# Reading a nanobody interface on a helix-hairpin-helix protein

The nanobody in this study covers a surface made of short helices and a connecting loop, where charged and polar side chains lie beside small hydrophobic patches. The target is a helix-hairpin-helix domain-containing protein from Gammaproteobacteria, and the sequence may represent just one domain.

Target sequence: MEWFTRMLFTALLLVSTNLLAGPVDINSADAAALATALNGVGEAKAKAIVAHRNQHGAFRSVDELALVKGIGQRLVDINRDAIRIGDPAAVENSR

Starting nanobody: QVQLQESGGGLVQAGGSLRLSCAASGNIGSLPIMGWYRQAPGKEREFVAAILRPGNEIYADSVKGRFTISRDNAKNTVYLQMNSLKPEDTAVYYCASDIVGYWGQGTQVTVSS

All structures and binding effects described here come from prediction, not from measurement. Residues are numbered sequentially along each chain, without an antibody numbering scheme.

At the start, the binder's Ile33 in CDR1 rests on the target's His56 and Leu67, and its Ile58 in CDR2 lies against Ala66 and Leu67. CDR3 meets the target's His56 and Arg60, while framework residues cover target positions 60 to 64. Every substitution is in the binder, and each candidate is compared with the baseline, the best design so far.

## CDR2, CDR3 and the surface from His56 to Gln73

What does Ala96Gln do to the starting design? It is expected to hurt. The binder's Ala96, in CDR3, sits against the target's Arg60, and with glutamine there the model cannot place the binder reliably. The longer, polar side chain may not fit a space that suits a methyl group.

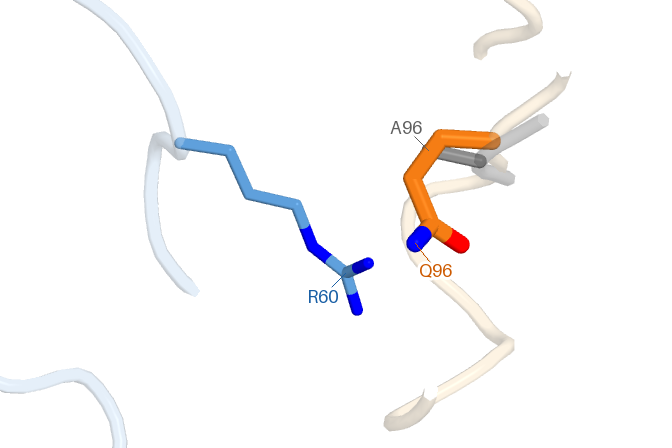
Ala96Gln beside the target's Arg60, with the old side chain in gray, the new one in orange and target residues in blue. Dashes in these pictures mark polar contacts in a single prediction; the text goes by what most predictions agree on, which may be fewer bonds.

How does Tyr59Phe compare? It ranks about the same, so the baseline stays. Either ring at this CDR2 position only grazes the target's Gln73, which suggests that the tyrosine hydroxyl contributes little.

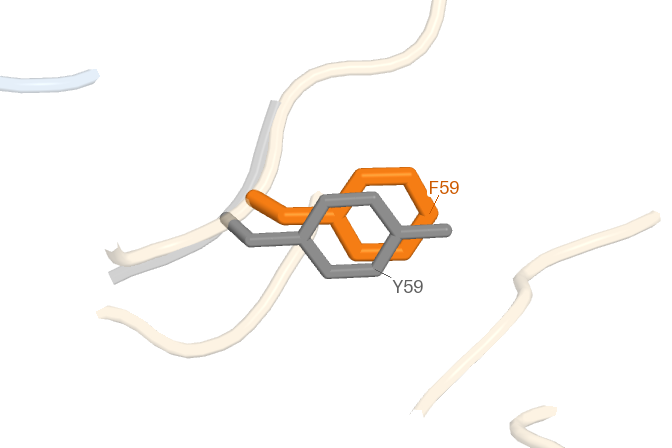
Tyr59Phe, with no target residue near enough to be drawn.

What follows from combining Ile58Met, Ser97Gln and Asp98Asn? The candidate ranks lower, and its position on the target becomes uncertain. In the baseline, Ile58 covers the target's Ala66 and Leu67, the Ser97 backbone hydrogen-bonds to Arg60, and Asp98 hydrogen-bonds to His56. Three contact points change together, so none can be blamed alone.

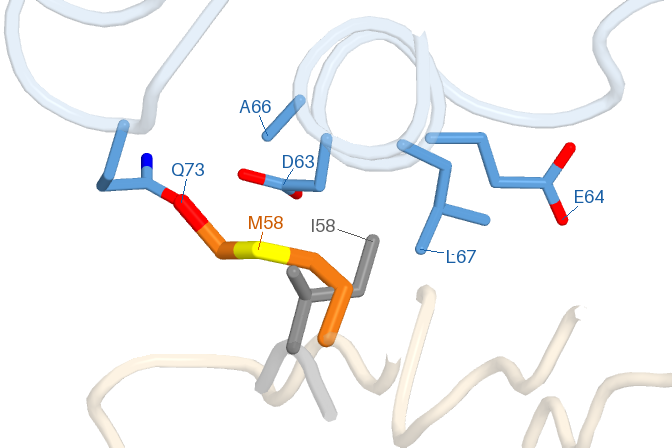
Ile58Met near the target's Asp63, Glu64, Ala66, Leu67 and Gln73.

What is the effect of Leu52Asn? The binder is less likely to bind, by the model, which finds no dependable arrangement for it. Leu52 in CDR2 only brushes the target's Leu67, so contacts explain little. A polar amide may suit this hydrophobic neighbor poorly, or may alter the shape of the loop.

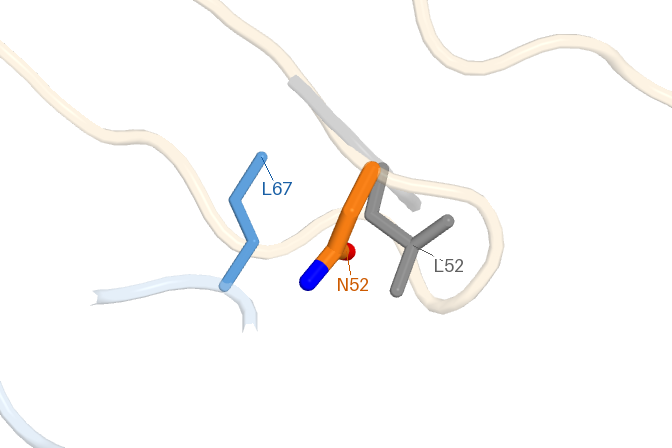
Leu52Asn near the target's Leu67, with the variant laid onto the earlier pose.

How do Leu52Ile, Asn56Leu and Asp98Glu fare together? The modelled interface deteriorates, leaving no clear placement. Binder positions 52 and 56 start at the fringe of the target's Leu67, while Asp98 bonds to His56. Glutamate keeps the charge but carries it one carbon farther out, which could upset that bond, though its effect is not isolated.

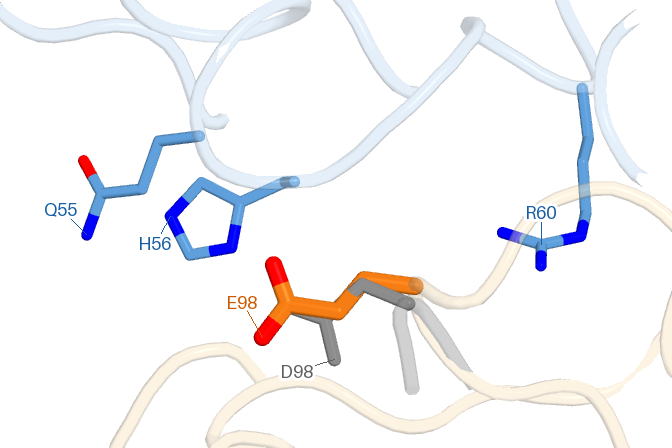
Asp98Glu near the target's Gln55, His56 and Arg60, with the variant laid onto the earlier pose.

What happens with Leu52Met, Ile58Tyr and Gly101Arg? They are expected to hurt, and the complex is no longer predicted with confidence. Tyrosine puts a large ring where Ile58 fits against the target's Ala66 and Leu67, so crowding is one possibility. Leu52 has little contact to lose and Gly101 has no consistent partner, but either could affect loop shape.

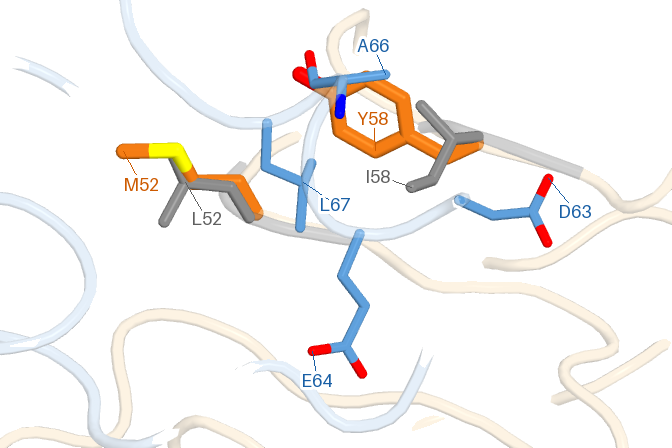
Ile58Tyr and Leu52Met near the target's Asp63, Glu64, Ala66 and Leu67, with the variant laid onto the earlier pose.

Where do Leu52Val, Ser97Asp and Val100Glu leave the design? It ranks lower, with no trustworthy binding geometry. Ser97 and Val100 both hydrogen-bond to the target's Arg60 through their backbones, so acidic side chains need not add anything despite the nearby positive charge. They might instead disturb CDR3, and the shorter side chain at binder position 52 may also play a part.

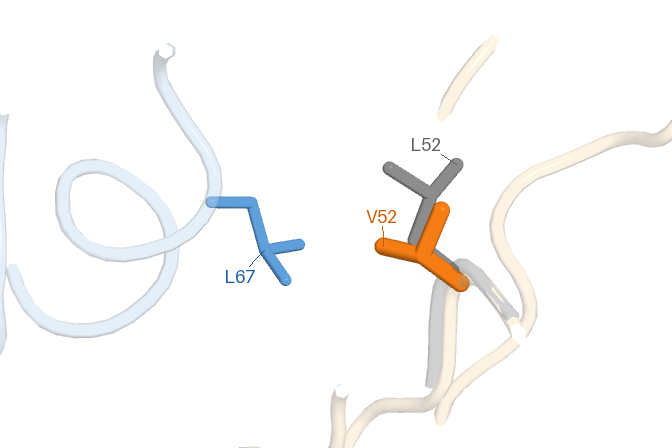
Leu52Val near the target's Leu67, with the variant laid onto the earlier pose.

## CDR1 and its neighboring loops

What does Ile33Arg do? The modelled interface improves greatly, and this candidate becomes the baseline. Arginine keeps the packing that isoleucine has on the target's His56 and Leu67. It also hydrogen-bonds to the target's His52 and to the backbone of Gly57 and Ala58, and forms a salt bridge with Glu64. Elsewhere, the binder's Asn56 gains a bond to the Leu67 backbone.

The site appears to suit both parts of arginine: a hydrocarbon stem for packing, and a positive tip that can donate several hydrogen bonds. As the only substitution, it can take the credit.

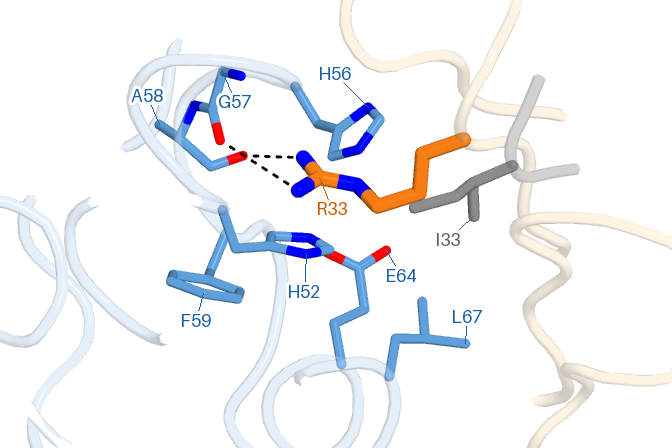
Ile33Arg among the target's His52, His56, Gly57, Ala58, Phe59, Glu64 and Leu67.

How does the design respond to Pro32Glu, Ile58Thr and Ser97Gly? It ranks higher, and all three are carried forward. Glu32 bonds to the target's Gln55 and leans on His56, where proline has no stable contact. Thr58 gives up isoleucine's packing on the target's Glu64 and Ala66 but keeps Leu67, adding hydrogen bonds to Gln73 and the Asp63 backbone. Gly97 retains the backbone bond to Arg60.

The binder's Arg33 gains a bond to the target's His56 backbone but loses its salt bridge, and Tyr37 loses a bond to the target's Ser61. The new contacts plausibly outweigh these losses, though the gain belongs to the group.

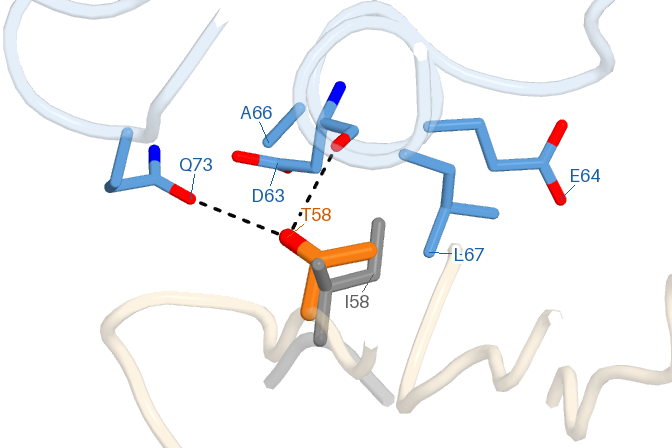
Ile58Thr near the target's Asp63, Glu64, Ala66, Leu67 and Gln73.

What comes of Glu57Lys, Thr58Ala and Tyr59Arg in CDR2? The candidate is much less likely to bind, by the model. Lys57 stays peripheral, Arg59 settles against the target's Gln73, and Ala58 packs on Ala66 and Leu67 without threonine's hydrogen bonds. In CDR1, Glu32 loses the target's Gln55, and Arg33 loses His52 and Gly57 while recovering its salt bridge. Changes in one loop thus seem to shift contacts in another.

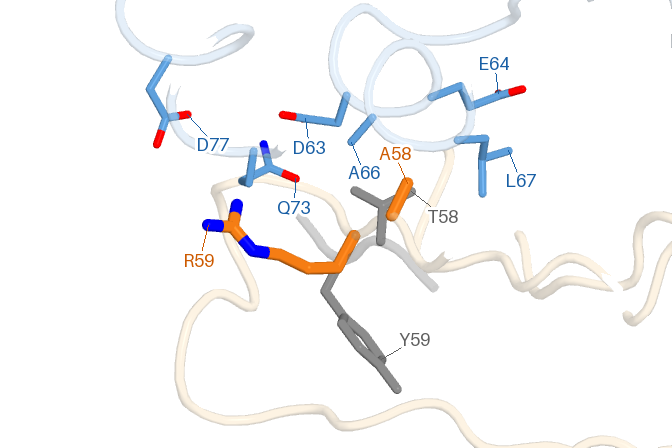
Thr58Ala and Tyr59Arg near the target's Asp63, Ala66, Leu67, Gln73 and Asp77.

What about Ile51Lys, Asp98Tyr and Ile99Ser? They are expected to hurt badly, and no convincing complex emerges. In the baseline, both Asp98 and Ile99 pack on the target's His56 and hydrogen-bond with it, Ile99 from backbone to backbone. Tyrosine may crowd this spot and serine offers less hydrophobic surface. Ile51 hardly reaches the target's Leu67, so lysine there might act through the binder's own fold.

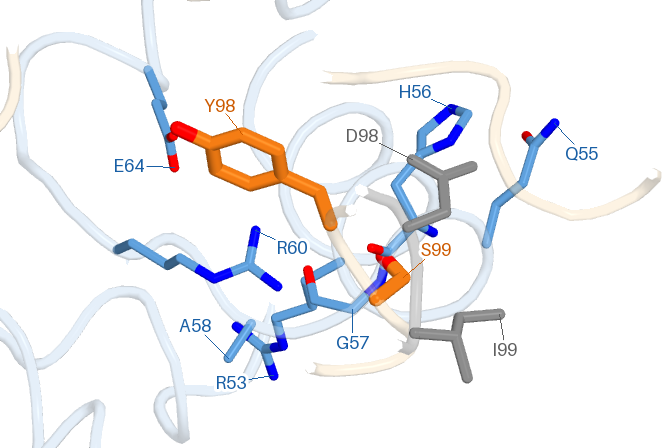
Asp98Tyr and Ile99Ser near the target's Gln55, His56, Gly57 and Arg60, with the variant laid onto the earlier pose.

How do Ile51Leu, Leu52Ile and Tyr59Lys compare with the baseline? They rank lower. Leu52 by now packs on the target's His52 and His56, which isoleucine only skims here, while binder positions 51 and 59 remain marginal. Arg33 regains its salt bridge to the target's Glu64 but loses its bond to the Gly57 backbone. Restoring the charge pair evidently does not guarantee a better prediction.

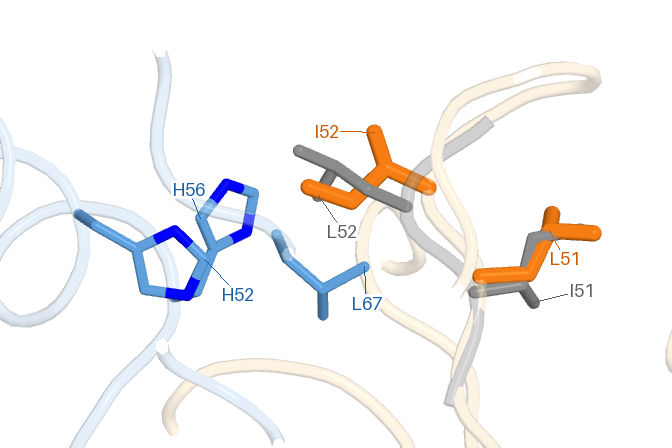
Leu52Ile and Ile51Leu near the target's His52, His56 and Leu67.

What is predicted for Arg33Tyr, Leu52Thr and Asp98Asn? The modelled interface deteriorates sharply, and the binder has no well-defined position. All three original residues touch the target's His56. Tyrosine cannot reproduce arginine's spread of hydrogen bonds to the target's His52 and backbone, making it a likely contributor, although the other two substitutions may add to the loss.

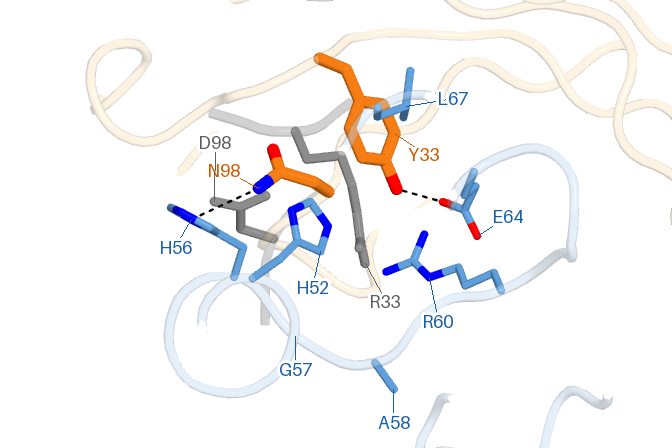
Arg33Tyr and Asp98Asn near the target's His52, His56, Gly57, Ala58, Arg60, Glu64 and Leu67.

## The loops around His56, Arg60 and Leu67

What do Glu32Pro, Glu57Thr and Asp98Gly bring? They are expected to help, and together they set a new baseline. The restored Pro32 gives up the bond to the target's Gln55, and Gly98 gives up the bond to His56, lying lightly along target residues 56 to 58 and Arg60. Thr57, like the glutamate before it, scarcely touches Leu67.

The binder's Arg33 recovers its salt bridge to the target's Glu64 and no longer sits close to the like-charged Arg60, while Ala50 gains packing on Glu64. Backbone bonds from the target's His56 and Leu67 to Arg33 and Asn56, respectively, are lost. Removing three acidic side chains may suit a surface that carries Asp63 and Glu64, or glycine may let CDR3 settle better.

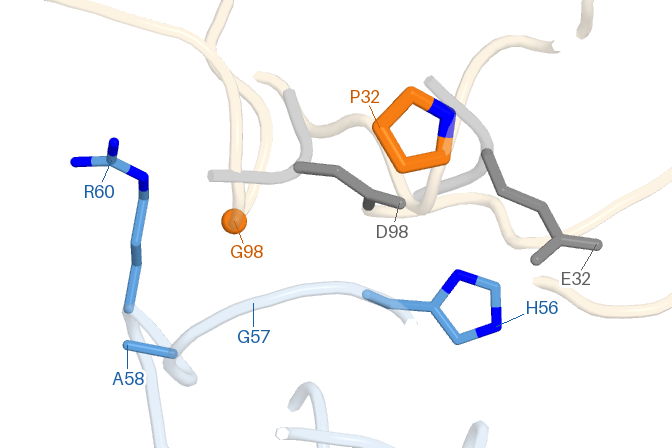
Asp98Gly and Glu32Pro near the target's His56, Gly57, Ala58 and Arg60, with the old binder laid onto the new pose.

How do Ala50Val, Thr58Lys and Gly98Tyr perform? The candidate ranks far lower and cannot be placed with any assurance. Each substitution enlarges a small residue facing the target: Ala50 on Glu64, Thr58 beside Asp63, Leu67 and Gln73, and Gly98 along the loop leading to Arg60. Crowding is a reasonable inference, but its location is unresolved.

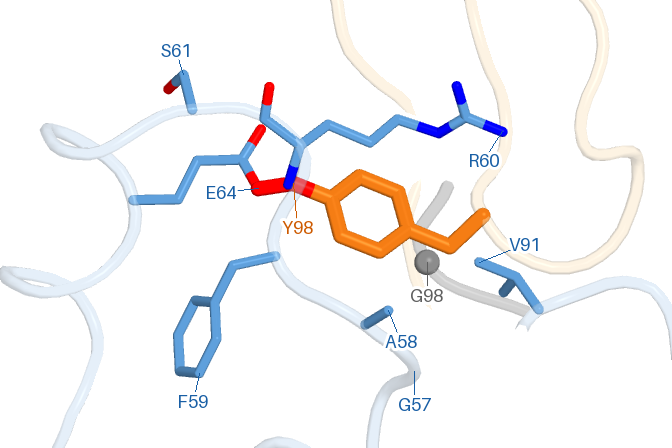
Gly98Tyr near the target's Gly57, Ala58, Phe59, Arg60, Ser61 and Glu64.

What results from Leu52Ile, Thr58Ala and Gly101Ser? The predicted chance of binding is about unchanged, and the baseline stays. Ile52 packs on the target's His56 and Leu67 instead of His52 and His56, and Ser101 loses glycine's faint contact with Arg60. Ala58 keeps the target's Leu67 but drops both hydrogen bonds, while the binder's Lys64 picks up Gln73. Threonine's bonds therefore look dispensable in this setting, perhaps because another residue compensates.

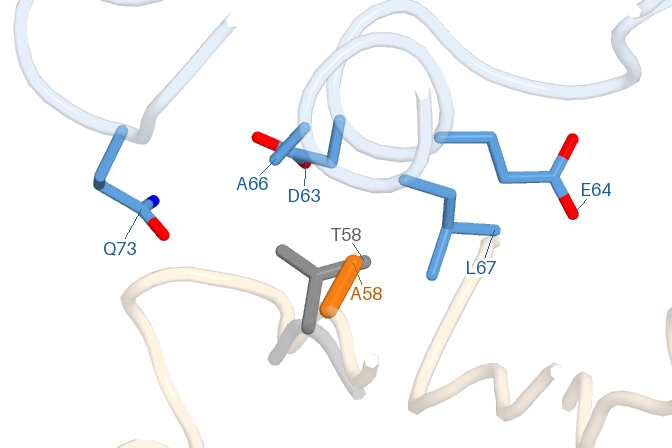
Thr58Ala near the target's Asp63, Glu64, Ala66, Leu67 and Gln73.

What is the outcome of Gly97Ser? It ranks level with the baseline and is not carried forward. Both residues bond to the target's Arg60 through the backbone, and the binder's Val100 adds a similar bond without a clear benefit. Either small residue seems to serve.

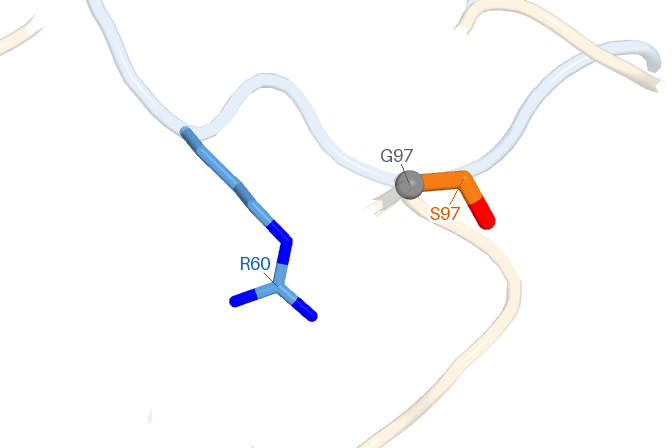
Gly97Ser beside the target's Arg60.

What happens when Pro32Arg, Arg33Gln and Gly101Tyr are combined? Binding becomes much less likely, by the model, and the binder's placement is unresolved. Pro32 and Gly101 make only glancing contacts with the target's His56 and Arg60, whereas Arg33 holds an extensive network. Glutamine is shorter and cannot form the salt bridge to the target's Glu64, and an arginine one position earlier apparently does not stand in. The added bulk at binder positions 32 and 101 could also contribute.

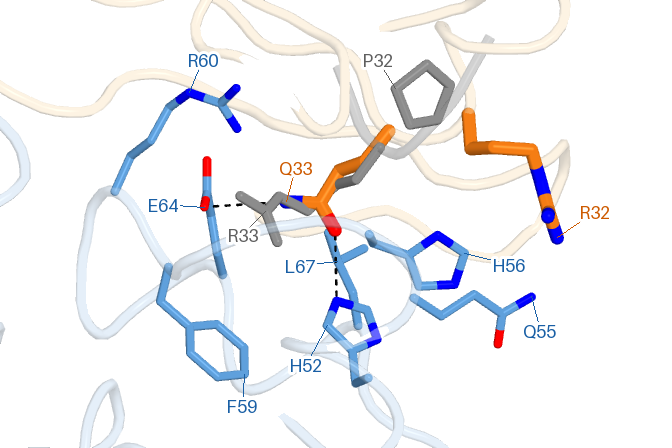
Arg33Gln and Pro32Arg near the target's His52, Gln55, His56, Arg60, Glu64 and Leu67.

How does the design fare with Arg33Ala, Thr58Val and Tyr102Pro? The modelled interface deteriorates severely. Ala33 keeps only packing on the target's His56, losing every polar contact of arginine. Val58 still rests on Leu67 but has no hydroxyl for hydrogen bonding, and Pro102 loses tyrosine's contact with the target's Asn93. Losing Arg33 is probably the main cost, though this candidate does not isolate it.

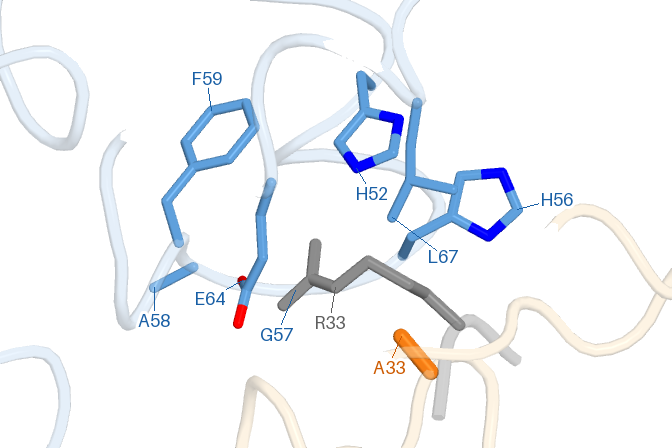
Arg33Ala among the target's His52, His56, Gly57, Ala58, Glu64 and Leu67.

## The interface as a whole

The best design is the baseline set by Glu32Pro, Glu57Thr and Asp98Gly. It differs from the start by Ile33Arg, Glu57Thr, Ile58Thr, Ser97Gly and Asp98Gly, ranks far higher, and has a confidently predicted interface.

Final nanobody: QVQLQESGGGLVQAGGSLRLSCAASGNIGSLPRMGWYRQAPGKEREFVAAILRPGNTTYADSVKGRFTISRDNAKNTVYLQMNSLKPEDTAVYYCAGGIVGYWGQGTQVTVSS

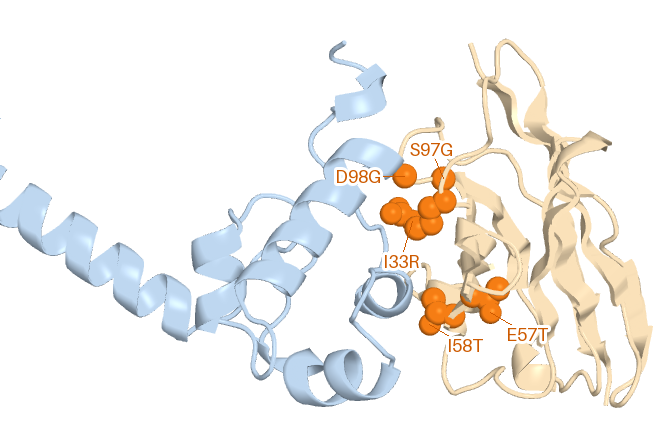
The final complex, with the target in pale blue, the binder in pale orange and side chains that differ from the start as orange spheres.

Above all, the predictions favor arginine at binder position 33, where it packs on the target's His56 and Leu67 and reaches His52, Glu64 and the backbone of Gly57 and Ala58. Around it, they favor hydrophobic side chains at binder positions 52 and 99 against His56. Binder position 58 suits a compact residue on Leu67, either threonine with its hydrogen bonds or, in one combination, alanine.

Beside the target's Arg60, the favored CDR3 is small: alanine at 96, glycine or serine at 97, and glycine at 98. The framework completes the interface, with Tyr37 bonding to the target's Glu64, Phe47 covering Ser61, Asp63 and Glu64, and Trp103 resting on Arg60.

The predictions argue against glutamine at binder position 96 and asparagine at 52, each unfavorable on its own. On the weaker evidence of combined substitutions, they also argue against replacing Arg33, placing bulky residues at 58 or 98, and adding acidic side chains to CDR3 merely because the target's Arg60 is near.